Target, a Rieske domain-containing protein from Sphingomonadales: MSDWVAAAPLDQLQRKKKLVVQVNGEDVLVCLFEGEVYAMADLCVHKHKRLSKGLIFQGKMICPGHQWAFDLKTGWEQQWSRCQPVYDTRVVDGTVEIFPVPRIIDSNPEGCAVQVG

Starting design, a 68-residue minibinder: GPYDYKSMNDKQLRKFGMFLFSKIVKNQDDPRLYDYYMRIALAVYRYIKEIGKKELTREFKQAIDQLQ

Structure prediction before any mutation:
């Protein structure tokens, strides 16, 4: 069982809204949206643009490349039926923590699946 | 402007918002295109706020605030 990784102070995330942290050798975008913390791989699965340079609209992270937009909760991109890896998050004593194995979404009705590492 | 957003329903406005914000983030390093799409997004925001579209207004504001 993997231990949760300390990623950032919550107050830093509240100020910056988006942060990039290293988790198991991967750049992970951590963001705050409508009071909830989300985490996903920073490199877009399509053309490897940085989602941290993107924008959240309607609960989706818009990639700065080619109008790909990934659901914050599931990582699903509906137009192309592709999935961005997503990570579970929690807040403990004012610290944002990330579970370092990406969440499996095999049963996601949008069709996303994230490989178990 | 070149877009008739005042004739759009909510579903069309959400799709238009996705288009506009996608163009804005794509063109972050081109001030001319960034300003062009940002001005349209701000015009849509003011319009939907004026006509009382509360959910759309919140969605647009949240996106605009990320760019401020």
């Amino acid at each position: 069982m993997s231990d949760w990784v300390a990623a950032a102070p919550l107050d830093q995330l509240q100020r910056k809204k988006k942060l990039v942290v290293q988790v198991n050798g991967e750049d992970v975008l951590v963001c705050l949206f409508e009071g909830e913390v989300y985490a996903m791989a920073d490199l877009c699965v399509h053309k490897h643009k940085r989602l941290s340079k993107g924008l959240i609209f309607q609960g989706k992270m818009i990639c700065p490349g080619h109008q790909w937009a990934f659901d914050l909760k599931t990582g699903w991109e509906q137009q192309w039926s592709r999935c961005q890896p997503v990570y579970d998050t929690r807040v403990v004593d004012g610290t944002v923590e990330i579970f370092p194995v990406p969440r499996i979404i095999d049963s996601n009705p949008e069709g996303c699946a994230v490989q178990v590492g | 402007g070149p877009y008739d957003y005042k004739s759009m329903n909510d579903k069309q406005l959400r799709k238009f918002g996705m288009f506009l914000f996608s163009k804005i983030v794509k063109n972050q390093d081109d001030p001319r295109l960034y300003d062009y799409y940002m001005r349209i997004a701000l015009a849509v925001y003011r319009y939907i706020k004026e006509i009382g579209k509360k959910e759309l207004t919140r969605e647009f504001k949240q996106a605009i605030d990320q760019l401020q």

The site centred on the target's strand residues Leu55, Ile56, Phe57 and Ile62, a hydrophobic surface bordered by Phe33, Glu34, Lys53, Gln58 and the loop from Cys63 to Gln67. The binder's first helix met it through Arg14, Met18, Phe21, Ser22 and Val25, followed by Gln28 in a loop. Its third helix contributed Arg58, Glu59, Phe60, Gln62, Ala63, Gln66 and Leu67.

All structures and outcomes here were computed, not measured in experiments. Each mutant was built on, and compared with, the best design so far, called the template. Substitutions always refer to binder residues.

The Val25→Tyr mutant was predicted to bind far worse. Valine had rested against the target's Gly54, Leu55 and Pro64, whereas with tyrosine the complex could not be modelled reliably. A large aromatic ring probably had no room so close to the target's backbone.

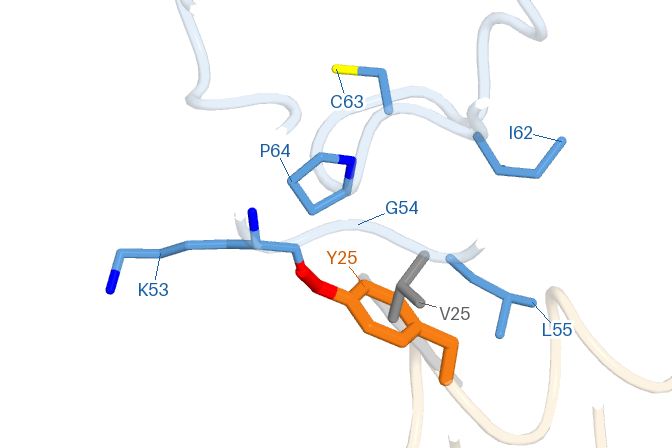
Val25→Tyr near the target's Gly54, Leu55 and Pro64, with the old side chain in gray, the new one in orange and target residues in blue. Dashes in these pictures mark polar contacts in a single prediction; some don't hold up in repeat predictions, and the text doesn't count them.

Judged against the template, Tyr34→Phe improved predicted binding, and it was carried forward. Neither residue at this position in the second helix made steady contact with the target, so the contacts did not explain the gain. Removing the hydroxyl may have suited the binder's own packing.

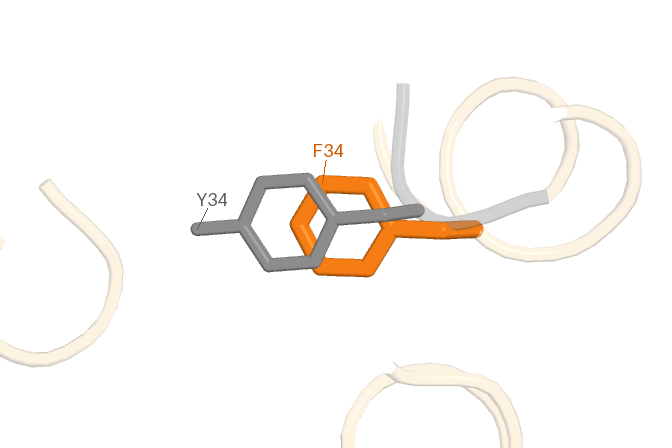
Tyr34→Phe, with no target residue close enough to be drawn.

Val25→Leu yielded a looser binder in the model. Leucine kept valine's contacts with the target's Gly54, Leu55 and Pro64 and also reached Ile62, but the binder's Gln28 lost its hydrogen bond to the backbone of target Lys53. The longer side chain may have nudged the neighbouring binder loop out of place.

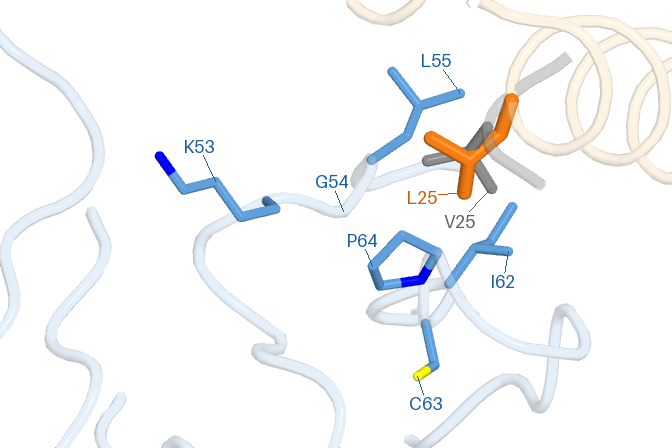
Val25→Leu beside the target's Gly54, Leu55, Ile62 and Pro64.

Val25→Thr was a setback for predicted binding. Threonine has nearly the shape of valine and touched the same target residues, Gly54, Leu55 and Pro64. It replaces a methyl with a hydroxyl, however, and the likely cost was shielding that polar group from water in largely nonpolar surroundings.

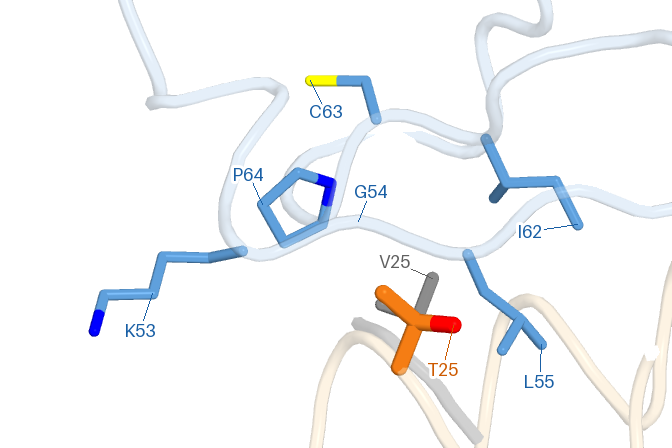
Val25→Thr beside the target's Gly54, Leu55 and Pro64.

Carrying Ala63→Ile, the modelled complex appeared far less stable than the template's. In the template, alanine only grazed the target's Leu55, Ile56 and Phe57, and the mutant found no convincing placement. Such light contact can look like an invitation to add bulk, but the helix probably lay too close to the strand to admit isoleucine.

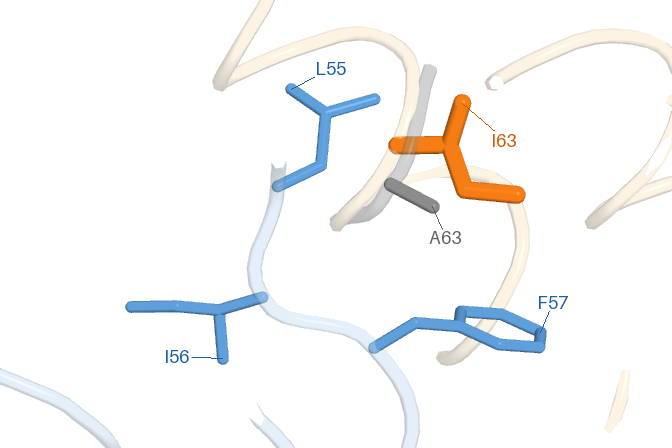
Ala63→Ile facing the target's Leu55, Ile56 and Phe57.

For the Ala63→Val mutant, computed binding was worse. Valine pressed against the target's Phe57, which alanine had only brushed, but the binder's Phe21 lost its contact with target Leu55. Together with the larger penalty for isoleucine, this suggested that added bulk here disturbed the surrounding fit. Both residues also branch at the β-carbon and suit a helix less well than alanine does.

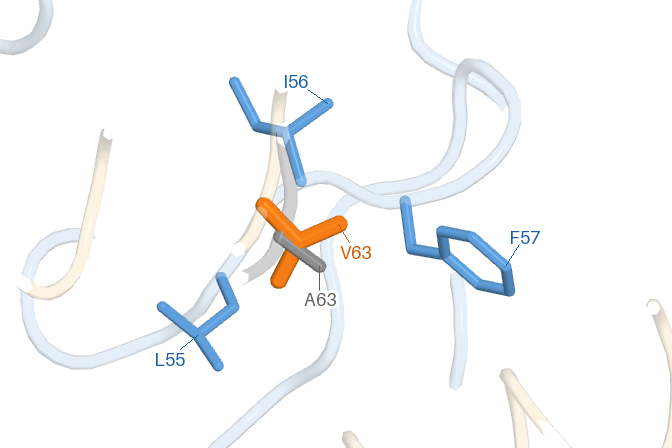
Ala63→Val facing the target's Leu55, Ile56 and Phe57.

Relative to the template, Lys23→Tyr left predicted binding about the same and was not kept. Although the position lay in the first helix, neither side chain engaged the target consistently, which may be why trading a charge for a ring mattered so little.

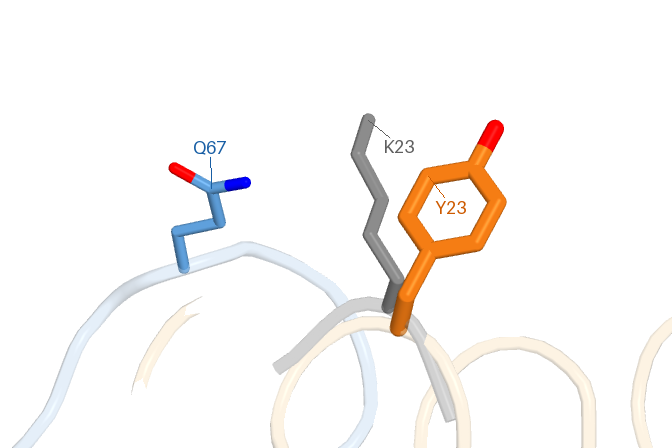
Lys23→Tyr, with the target's Gln67 nearby.

Phe60→Asn gave a far looser binder by prediction. The binder's phenylalanine had lain against the target's Phe57, and without it no dependable arrangement of the complex emerged. Small, polar asparagine presumably could not replace the broad nonpolar surface that one aromatic ring offers another.

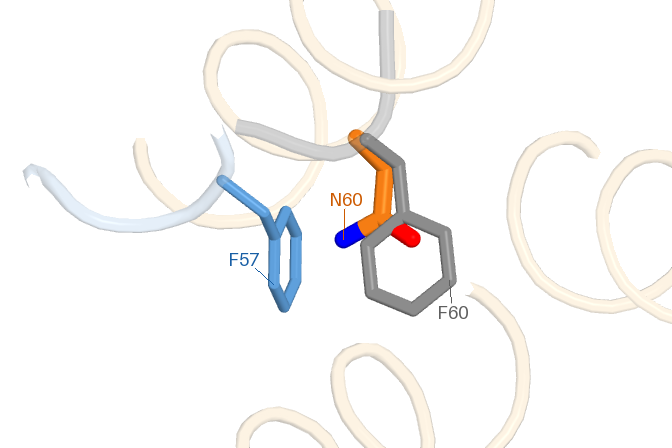
Phe60→Asn near the target's Phe57, with the mutant laid onto the template's pose.

Ser22→Met was an improvement in computed binding and entered the template alongside Phe34. Serine had touched only the target's Gln67, while methionine kept that contact and extended to Ile62. A longer, nonpolar side chain seemed to cover hydrophobic surface that serine could not reach.

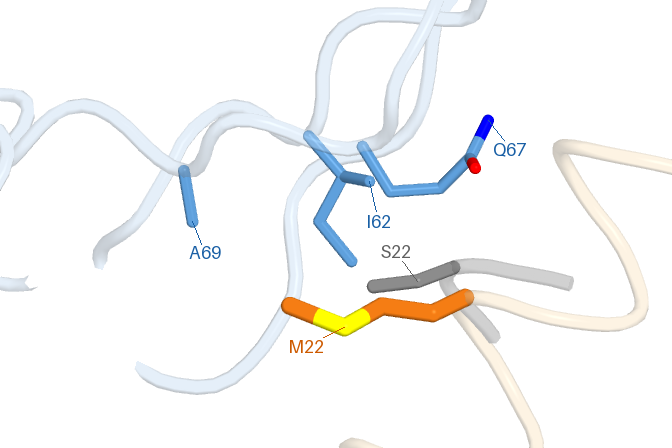
Ser22→Met beside the target's Ile62, Gln67 and Ala69.

With Val25→Leu placed in this new template, the modelled complex appeared about as stable as before, and valine was retained. Valine now touched the target's Leu55, Ile62 and Pro64, and leucine added Gly54. The binder's Gln28 again lost its hydrogen bond to the Lys53 backbone, and its Gln62 lost one to target Glu34. Extra packing may have offset these losses, though the contacts did not clearly explain why leucine fared differently this time.

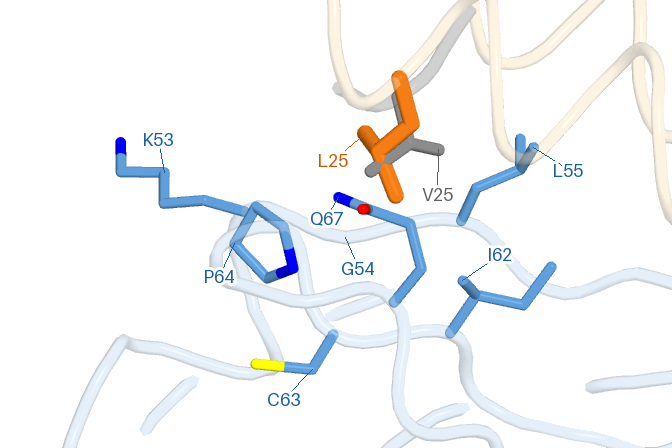
Val25→Leu in the Met22 template, near the target's Gly54, Leu55, Ile62 and Pro64.

The Glu59→Arg mutant was expected to bind far worse. Glutamate had leaned on the target's Gln58 and formed a hydrogen bond with it, but the arginine version could not be positioned on the target with any certainty. Arginine is longer, oppositely charged and a hydrogen-bond donor rather than an acceptor, and any of these differences might have spoiled the pairing.

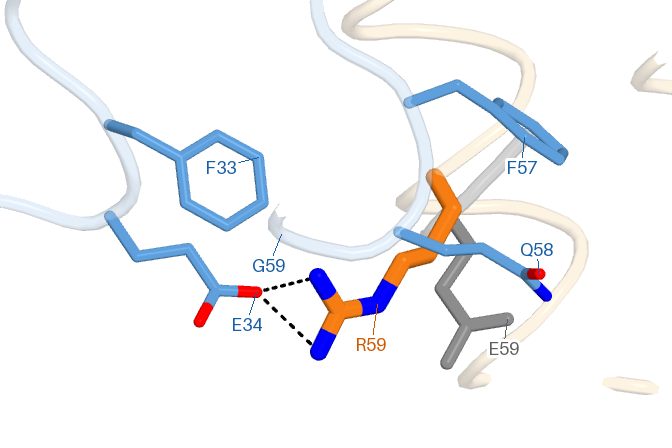
Glu59→Arg near the target's Glu34, Phe57 and Gln58.

Compared with the template, Gln66→Val greatly diminished predicted binding. Glutamine had lain along the target's Leu55 and Ile56 while hydrogen-bonding to the Ile56 backbone. The mutant gave no trustworthy model of the complex. Valine is shorter and its side chain cannot form hydrogen bonds, so being hydrophobic was apparently not enough beside this strand.

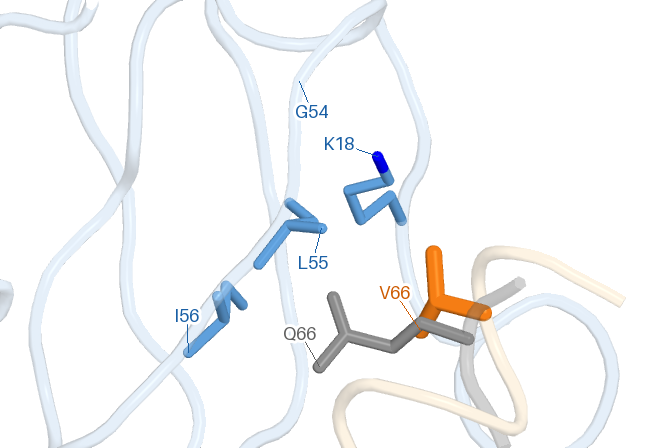
Gln66→Val near the target's Leu55 and Ile56.

Gln62→Tyr produced a looser binder in the calculations. The binder's glutamine had contacted the target's Phe33 and Glu34, with a hydrogen bond to the latter. Tyrosine kept Phe33, reached Lys17 and Ile56, and hydrogen-bonded to the backbone of Leu32, but gave up Glu34. The new contacts seemingly did not repay the loss of that partner or the cost of accommodating the ring.

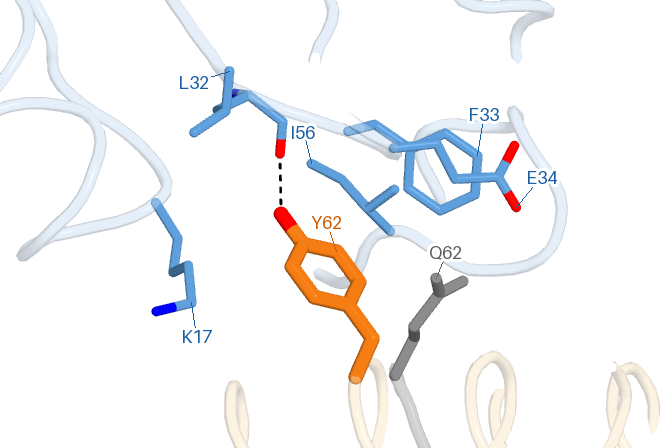
Gln62→Tyr among the target's Lys17, Leu32, Phe33, Glu34 and Ile56.

Gly17→Phe amounted to a large setback in predicted binding. Glycine had only skimmed the target's Phe57, and with phenylalanine the binder's placement became uncertain. The absence of a side chain probably left room for Phe57 to settle against the first helix, room that a new ring would have taken.

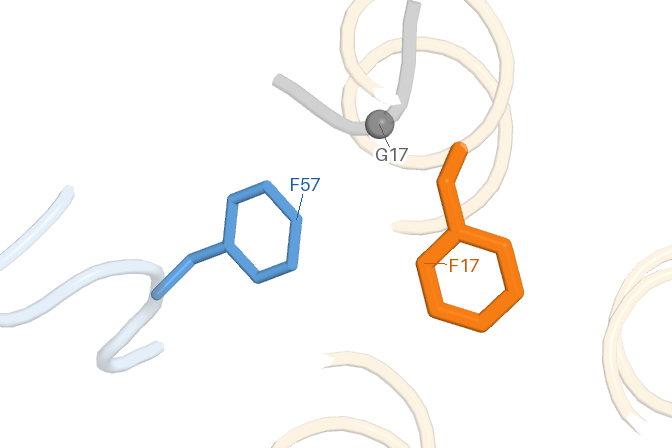
Gly17→Phe facing the target's Phe57.

Carrying Met22→Phe, the complex was predicted to be more stable, and this mutant became the template. Phenylalanine kept methionine's contacts with the target's Ile62 and Gln67 and added Gly65 and His66. The binder's Met18 also reached target Ala69, although Val25 no longer touched Ile62. The progression from serine through methionine to phenylalanine suggested that this spot had space for a broad hydrophobic group lying along the target's loop.

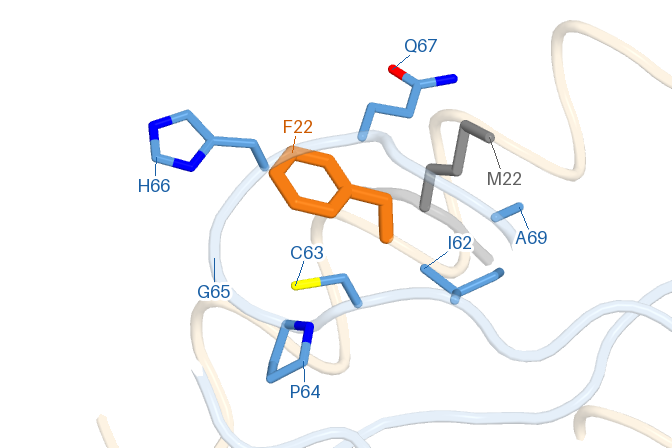
Met22→Phe beside the target's Ile62, Gly65, His66 and Gln67.

For Val25→Leu in the Phe22 template, modelled binding was worse. Leucine added the target's Gly54 to valine's contacts with Leu55 and Pro64, but the hydrogen bonds from the binder's Gln28 to the Lys53 backbone and from its Glu59 to target Gln58 disappeared. In every background tested, leucine had gained packing, cost Gln28 its hydrogen bond and brought no net benefit, suggesting that valine was the better fit.

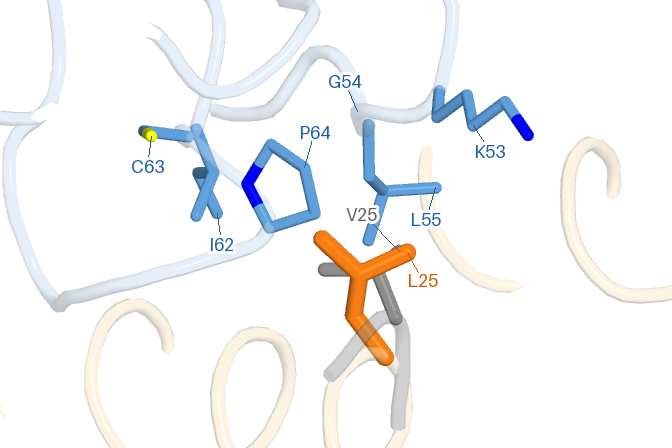
Val25→Leu in the Phe22 template, near the target's Gly54, Leu55 and Pro64.

Judged against the template, Lys15→Leu reduced predicted binding. Neither residue maintained contact with the target, so the contacts offered no explanation. An effect on the binder's own surface or fold was possible.

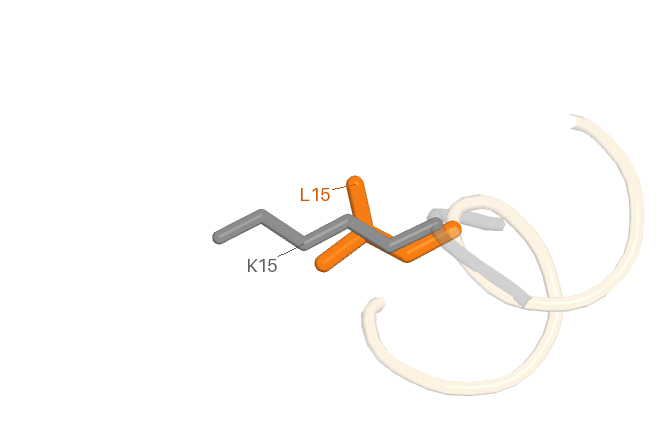
Lys15→Leu, with no target residue near enough to be shown.

The best design overall therefore carried Ser22→Phe/Tyr34→Phe. It was predicted to bind far better than the starting design, and its interface was modelled with confidence.

Final design: GPYDYKSMNDKQLRKFGMFLFFKIVKNQDDPRLFDYYMRIALAVYRYIKEIGKKELTREFKQAIDQLQ

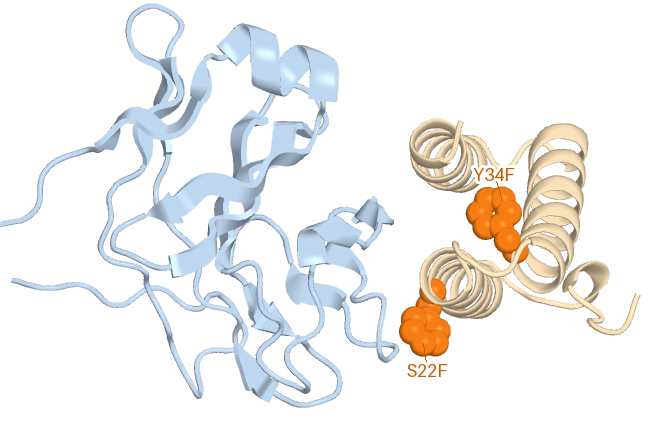
The whole final complex, with the target in pale blue, the binder in pale orange and the side chains that differ from the start, Phe22 and Phe34, as orange spheres.

For this target, the predictions favored a close hydrophobic fit over its Leu55, Phe57, Ile62 and Pro64, supplied by the binder's Met18, Phe21, Phe22, Val25, Phe60 and Leu67. Position 22 did best with a large aromatic side chain, position 25 with compact, nonpolar valine, and position 60 with its ring against Phe57. Gly17 and Ala63 were best left small. Away from the interface, the models preferred phenylalanine at 34 and lysine at 15, for reasons the contacts did not reveal.

Around that core, they favored keeping the binder's polar pairings: Glu59 with target Gln58, Gln62 with Glu34, and Gln66 with the Ile56 backbone. Gln28's hydrogen bond to the Lys53 backbone, Arg58's salt bridge to Glu34 and Arg14's contact with Gln58 were also present in the final model, though those binder residues were never substituted. The changes to avoid, by these predictions, were added bulk at 17, 25 or 63, polar replacements at 25 or 60, and swaps that gave up the native hydrogen bonds at 59, 62 or 66.